Ranking minibinder variants against an actinomycete toxin

The target is the cytotoxic translational repressor of a toxin-antitoxin stability system from Actinomycetes.

Target sequence: MIYRRTAQFDVDFRRLPAEHRKLFQQVVFEDFVPALERGAHLGKAPWPRRLRIHKIDDVYSLTWSLASPDERALFTFTVEEDGSGELLITWLAVGYHNIYRS

Starting binder sequence: SVREEMIDLGRRIWEAARKAKTLKAFRKKTSRLIDRFVEEAERRGVPGLKEIRYRLESFDQFVYDMAREALNGDEEVDLNEDPEDYIDFYLFF

In silico complex, binder last:
């Protein structure tokens, strides 16, 4: 599993309050990664309900703030084109739910 | 461990941004640090050198962009903040 980020995500992540960056990292390590290890992205297991995973077209959204359900991160799955065939997760955006309107 | 060594290099990259007088000086220094790290990892037989280099270069580019904004007078950029959240995420996610 390979992770990549867009320039928009870099700006978004930098602009988060420090406590929210720590919480996002914690949610990714403790909830998202274990779900991927169980094959949630392949339908082999459900996503944790607290992540509120949903898909709009080819873009996935997860909720990562337990104290503010409006905070979300957007990501996609792609196949790495360097010939490895590895699954690539690309982080697109992160922040309050209005990131869809920016 | 290789993980801890990558984190230490991330701290050096961040510190280079705090001290750099120019973006060119920053890039020259951090490119050398990354090259040396990858070369030493290769001599040790560390697997996944392409991904290791990508992660280090990704973080380096992020810090470069912050240094550029700081040199341009962007007061929202604070290179004195604790870099650990940036290092952890960029090296491992």

All structures and binding changes here come from a computational model, and none is measured.

Does swapping the binder's Asp88 to Leu improve binding to the target?

Result: No, the prediction is roughly neutral. On helix 4, both side chains only graze the target's Gln25, so there seems little to gain or lose. The starting design remains the parent, the best design so far, on which each mutant is built.

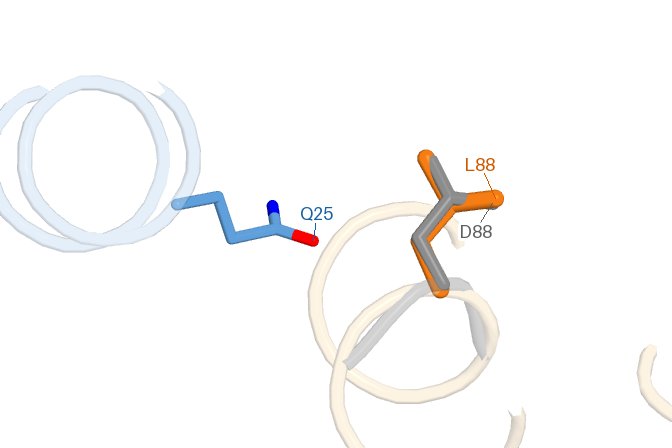
Asp88 to Leu beside target Gln25, with the old side chain in gray, the new one in orange and target residues in blue. Dashes in these pictures mark polar contacts in a single prediction; the text follows the consensus of the predictions, so the two can differ.

Is the Met66 to Trp mutant an improvement over the parent?

Result: No, it's a predicted step backward. Both residues rest against the target's Arg14 from helix 3. Other contacts shift, and the binder's Phe89 and Phe93 lose their hold on target Arg5, so the bulky indole may be changing how the binder sits.

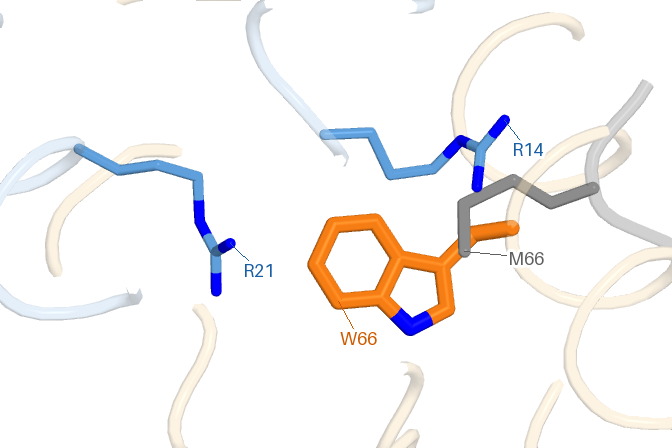
Met66 to Trp, with target Arg14 and Arg21.

Does pairing Glu69 to Asp with Phe93 to Ala do anything to binding?

Result: Yes, it strengthens predicted binding, and both swaps enter the parent. Glu69, on helix 3, has no steady partner, whereas the shorter Asp forms a salt bridge with target Arg14.

At the binder's tail, Phe93 lies against the target's Tyr3, Val28, Phe29 and Val33. Ala keeps only Phe29 from that patch, but its backbone hydrogen bonding extends from target Arg5 to Trp91 as well. The binder's Phe89 and Phe92 now reach target Val28 and Phe29, respectively. A smaller end residue may let the tail settle, though neither swap can be credited alone.

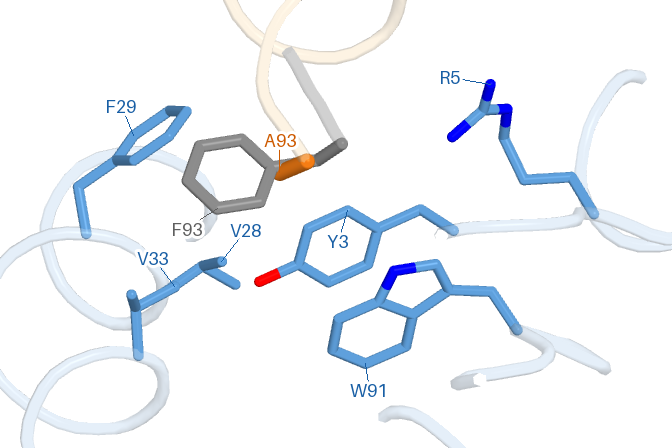
Phe93 to Ala, with target Tyr3, Arg5, Val28, Phe29, Val33 and Trp91.

Does binding get better or worse with Ala93 to Gly?

Result: Far worse, the model predicts. Gly only brushes the target's Tyr3 and Phe29, and the backbone hydrogen bonds to target Arg5 and Trp91 disappear. Glycine has no methyl group to pack and makes a backbone more flexible, which probably loosens the tail.

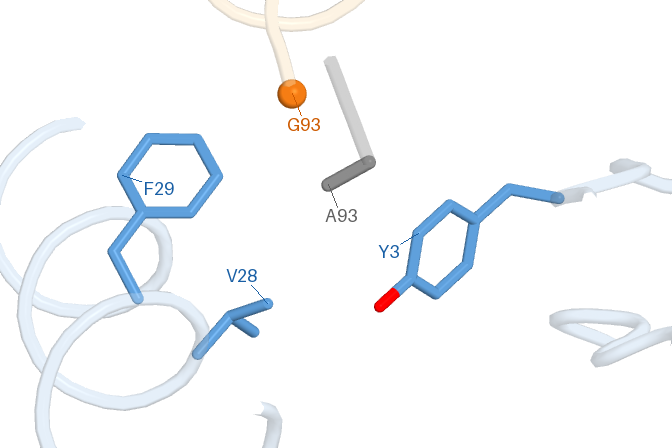
Ala93 to Gly, with target Tyr3, Val28 and Phe29.

Do Tyr54 to Phe and Tyr90 to Gln together improve binding?

Result: No, they come out roughly neutral in the model. On helix 3, Phe54 still leans on target Arg4 but lacks the hydroxyl to hydrogen bond with it. On helix 4, Gln90 keeps tyrosine's contact with target Arg5 and Phe13, gives up target Asp10, and hydrogen bonds to Arg5 instead. These gains and losses may cancel.

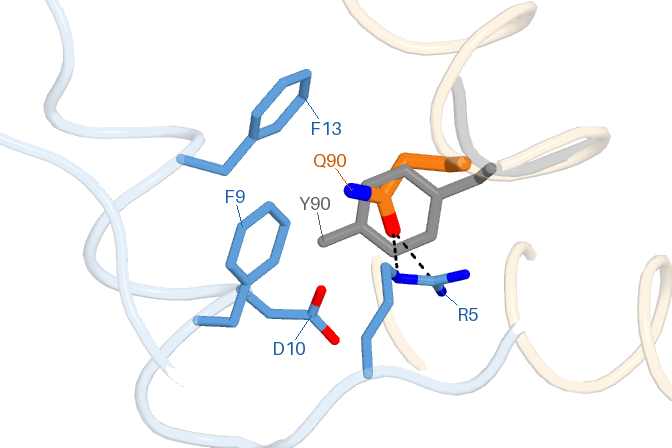
Tyr90 to Gln, with target Arg5, Phe9, Asp10 and Phe13.

Is the mutant with Tyr90 to Glu and Ala93 to Val an improvement over the parent?

Result: No, it's a large predicted step backward. Glu90 gains a salt bridge to target Arg5 but puts a negative charge near target Asp10, tyrosine's former hydrogen bond partner. Val93 touches the target's Tyr3 and Phe29 but loses alanine's backbone hydrogen bonds. Charge repulsion, an awkward branched residue in the tail, or both could be responsible.

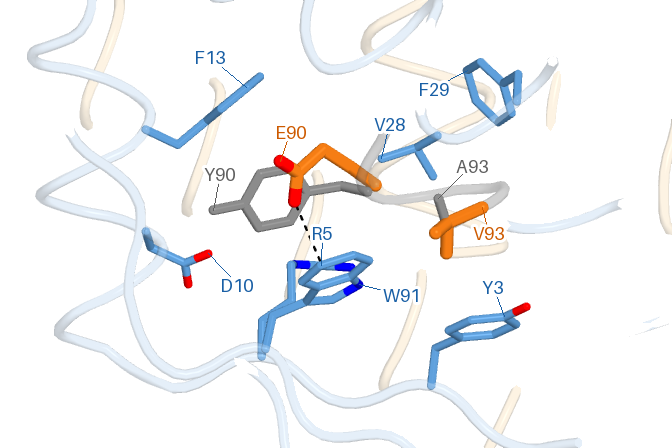
Ala93 to Val and Tyr90 to Glu, with target residues including Tyr3, Arg5, Asp10 and Phe29.

Do Val2 to Leu and Lys50 to Arg change binding at all?

Result: Not really, the computed effect is neutral. These conservative swaps sit on helices 1 and 3, and neither position has a lasting contact with the target before or after.

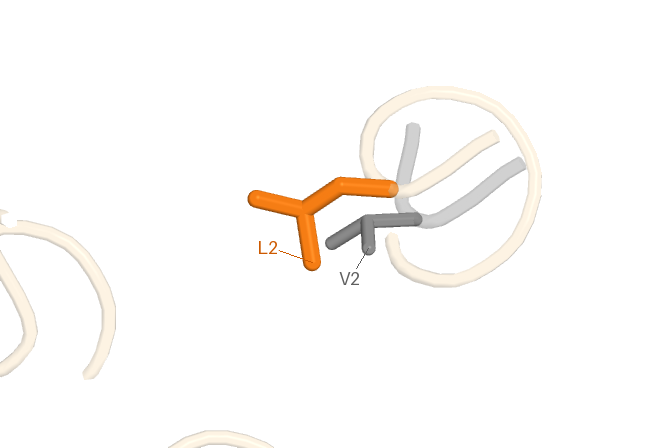
Val2 to Leu, with no target residue near enough to draw.

Is binding better or worse with Tyr86 to Gln?

Result: Worse, according to the prediction. From helix 4, Tyr86 nestles against the target's Phe13, Arg14 and Arg21 and hydrogen bonds to Arg21. Gln makes only glancing contact with Phe13 and Arg21. A broad ring suits both phenylalanine and the flat ends of arginines, and a slim polar chain probably cannot cover that surface.

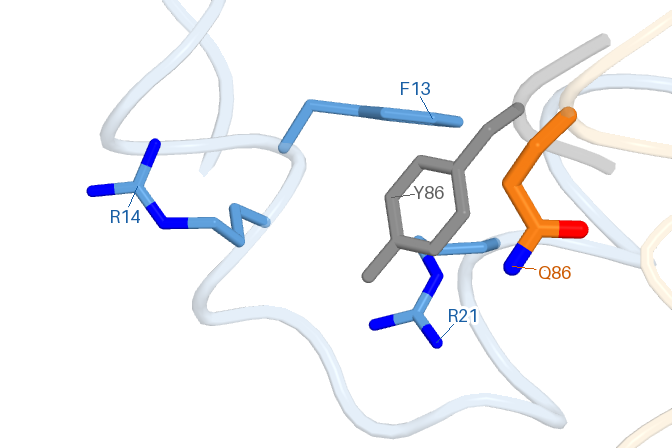
Tyr86 to Gln, with target Phe13, Arg14 and Arg21.

Does Glu51 to Ile improve binding?

Result: No, predicted binding is about the same. Glu51, on helix 3, forms a salt bridge with target Arg4, while Ile finds no steady partner. Either the bridge is worth little or other shifts compensate, such as the binder's Tyr54 reaching target Ile2.

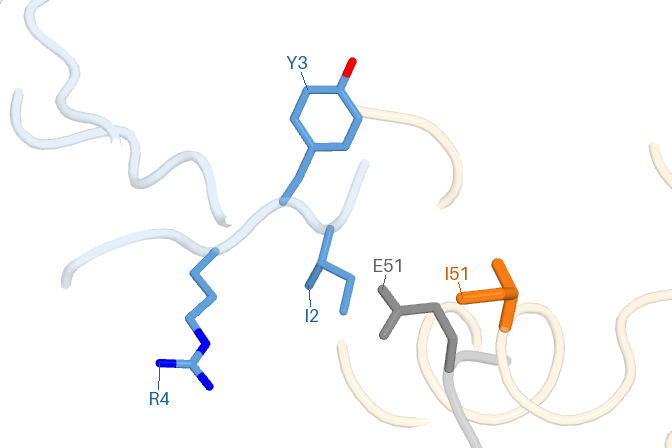
Glu51 to Ile, with target Ile2, Tyr3 and Arg4.

Is the Tyr86 to Phe mutant an improvement over the parent?

Result: No, it's predicted to be on par. Phe loses the hydrogen bond to target Arg21 but still covers the target's Phe13, Arg14 and Arg21. Set beside the Gln mutant, this suggests that the ring matters much more than its hydroxyl.

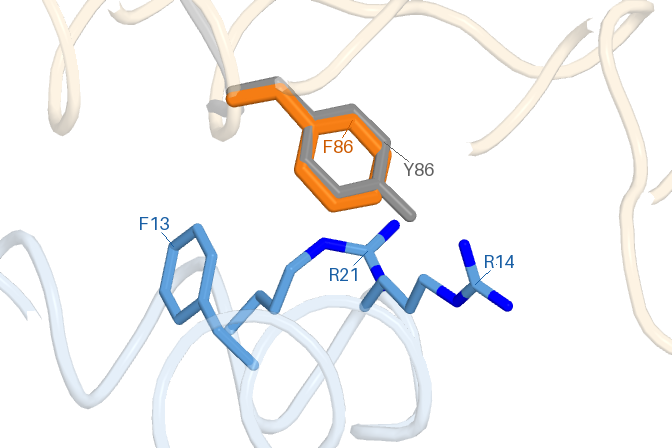
Tyr86 to Phe, with target Phe13, Arg14 and Arg21.

Does Tyr54 to Trp do anything to binding?

Result: Not really, it's neutral in the model. Trp stays against target Arg4, reaches target Ile2, and trades the hydrogen bond with Arg4 for one to the backbone of target Tyr3. The binder's Glu51 meanwhile loses its salt bridge. Position 54 appears to accept different aromatic rings.

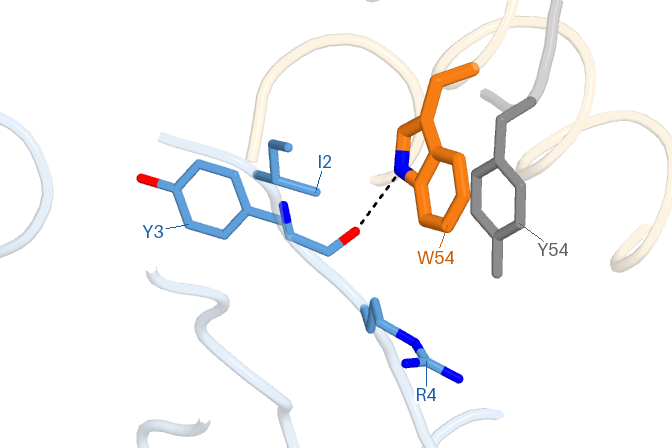
Tyr54 to Trp, with target Ile2, Tyr3 and Arg4.

Does binding get better or worse with Tyr86 to Trp plus Tyr90 to Trp?

Result: Most likely neither, going by the prediction. Each Trp covers the same target residues as the tyrosine it replaces: Phe13, Arg14 and Arg21 for position 86, and Arg5, Asp10 and Phe13 for position 90. The hydrogen bonds to Arg21 and Asp10 go, again suggesting that packing does most of the work.

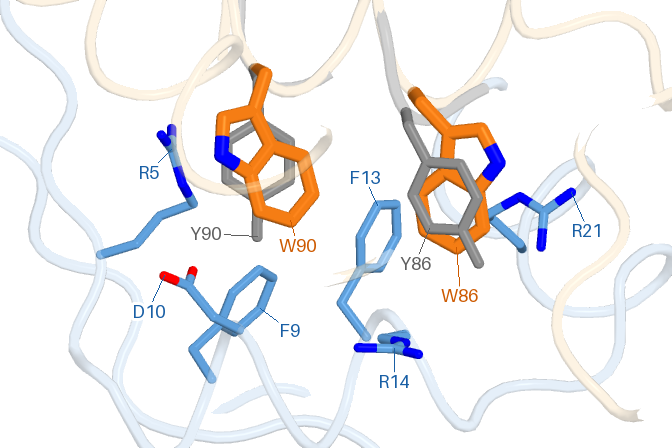
Tyr90 to Trp and Tyr86 to Trp, with target Arg5, Phe9, Asp10, Phe13, Arg14 and Arg21.

Does Tyr90 to Leu improve binding?

Result: Yes, predicted binding improves, and Leu90 joins the parent. Leu keeps the packing against target Arg5 and Phe13 and drops contact with target Asp10. A compact nonpolar side chain that favors helices may fit here better than a large ring or a polar group. Elsewhere, the binder's Arg55 moves its hydrogen bond from the backbone of target Met1 to that of Tyr3, so the effect may not be purely local.

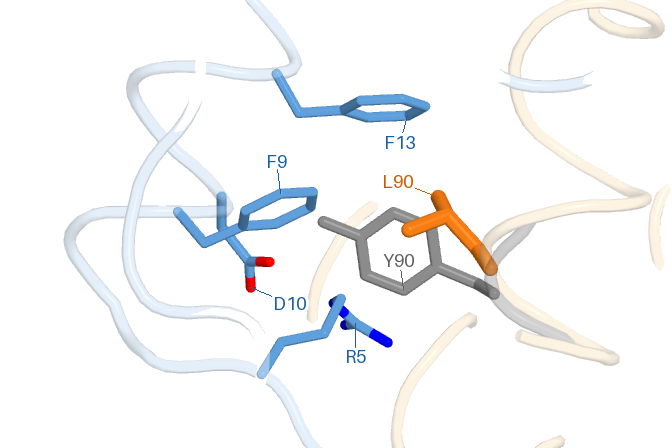
Tyr90 to Leu, with target Arg5, Phe9, Asp10 and Phe13.

Is the Phe62 to Lys mutant an improvement over the parent?

Result: No, the model sees a large step backward. Phe62, on helix 3, lies across the target's Asp10, Phe13 and Arg14. With Lys, the binder cannot be placed reliably, so its new contacts are unknown. Removing the ring and bringing a positive charge toward Arg14 are both plausible causes.

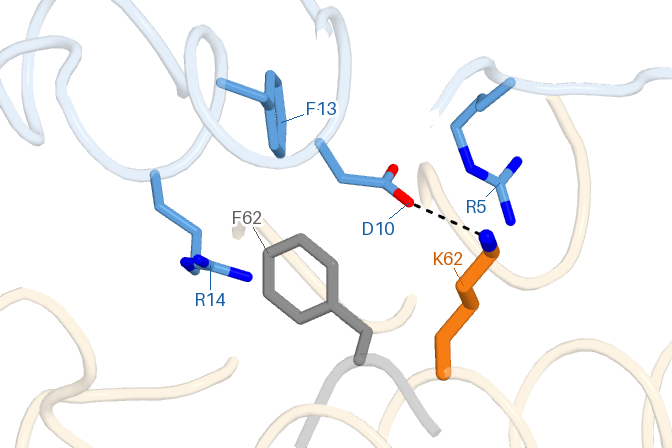
Phe62 to Lys, with target Arg5, Asp10, Phe13 and Arg14.

Does Asp88 to Leu do anything to binding in the current parent?

Result: Yes, it strengthens predicted binding and is carried forward. In this parent Asp88 rests on the target's Gln25 and Phe29, while Leu only skims them, so its own contacts don't explain the gain. The benefit may come through the binder's Asp85, which gains a salt bridge to target Lys22 and a hydrogen bond and packing with Gln25. The same swap is neutral in the starting design, so its value depends on the surrounding sequence.

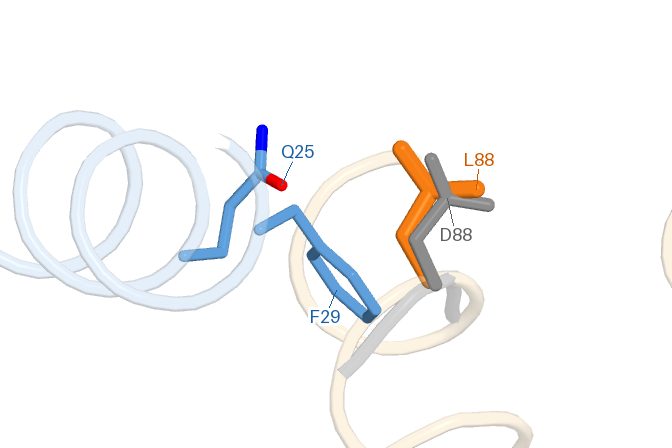
Asp88 to Leu, with target Gln25 and Phe29.

Is binding better or worse with Phe62 to Gln plus Glu81 to Asp?

Result: Worse, by the model's estimate. Gln62 still meets the target's Asp10 and Arg14 and hydrogen bonds to the Asp10 backbone, but loses target Phe13. In the loop before helix 4, the shorter Asp81 gives up glutamate's salt bridge to target Arg21. Either loss could account for the drop.

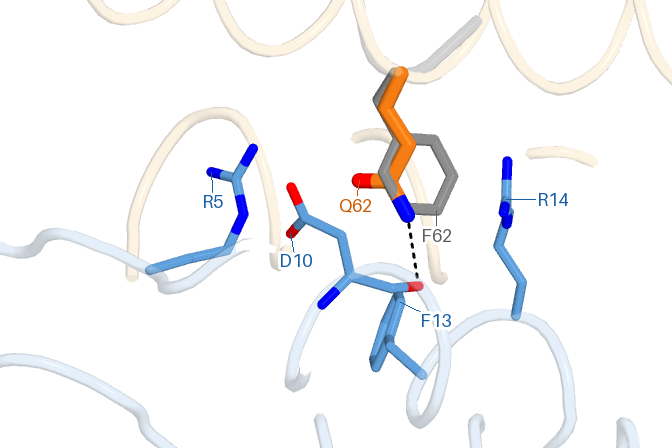
Phe62 to Gln, with target Arg5, Asp10, Phe13 and Arg14.

Do Glu51 to Tyr and Asp69 to Glu together improve binding?

Result: No, the predicted effect is roughly neutral. Tyr51 exchanges the salt bridge with target Arg4 for contact with target Ile2 and a hydrogen bond to the backbone of target Tyr3. Glu69 only grazes target Arg14, losing aspartate's salt bridge. The swaps may offset each other, or both may matter little.

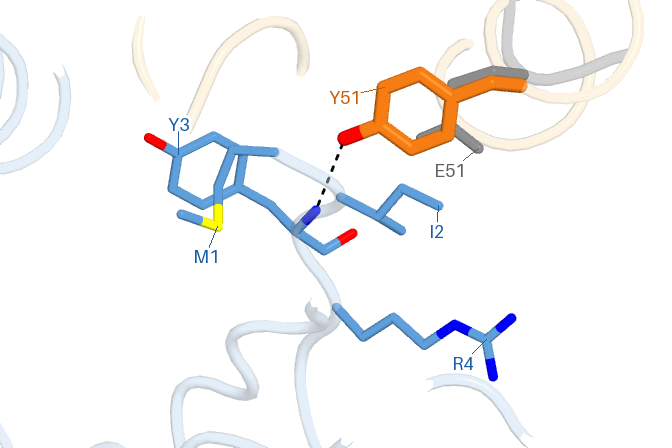
Glu51 to Tyr, with target Met1, Ile2, Tyr3 and Arg4.

Is the mutant with Ala41 to Leu and Leu90 to Pro an improvement over the parent?

Result: No, it's predicted to be far worse. Position 41, on helix 2, has no steady target contact either way. Pro90 keeps target Phe13 but replaces leucine's packing on target Arg5 with a backbone hydrogen bond, and the binder's Asp85 loses its salt bridge to target Lys22. Proline probably distorts helix 4, although an effect of Leu41 on the fold cannot be excluded.

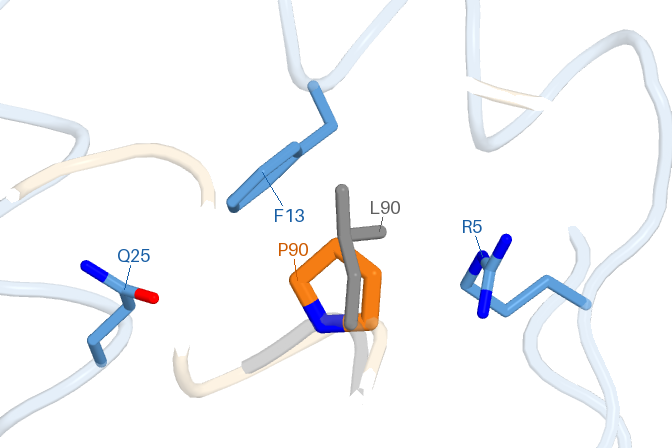
Leu90 to Pro, with target Arg5, Phe13 and Gln25.

The best design overall carries Glu69 to Asp, Asp88 to Leu, Tyr90 to Leu and Phe93 to Ala. It is predicted to bind far better than the start, with a confidently modelled interface.

Final sequence: SVREEMIDLGRRIWEAARKAKTLKAFRKKTSRLIDRFVEEAERRGVPGLKEIRYRLESFDQFVYDMARDALNGDEEVDLNEDPEDYILFLLFA

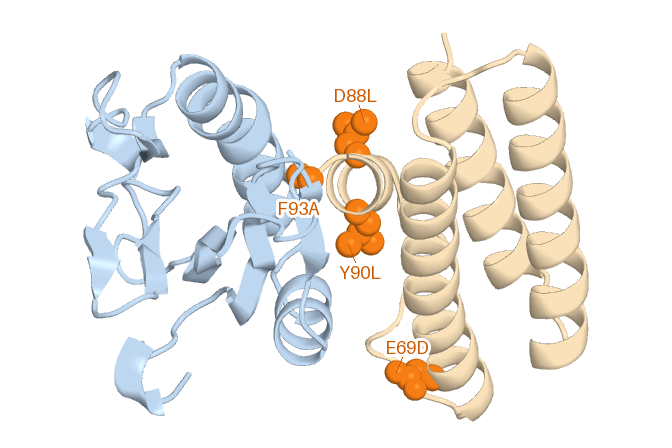
The final complex, with the target in pale blue, the binder in pale orange and side chains that differ from the start as orange spheres.

The predictions favor a binder that surrounds the target's Phe13 with nonpolar side chains from helices 3 and 4: Phe at 62, an aromatic ring at 86 and Leu at 90. The binder's Phe89, never swapped here, spans the target's Phe9, Phe13, Phe24, Gln25, Val28 and Trp91. At the tail, the favored designs have Ala93, which touches target Phe29 and makes a backbone hydrogen bond to target Trp91. Leu is preferred over Asp at 88 once the other retained swaps are present.

Around this core, the binder's Glu51, Asp69, Glu81 and Asp85 pair with the target's Arg4, Arg14, Arg21 and Lys22, respectively. Acids suit this basic rim, though no single bridge is shown to be essential, and positions 51 and 54 tolerate change. The predictions argue against Lys at 62, Gln at 86 and Gly at 93. On the less certain evidence of paired swaps, they also disfavor Gln at 62, Asp at 81, Val at 93, and an acid or a proline at 90.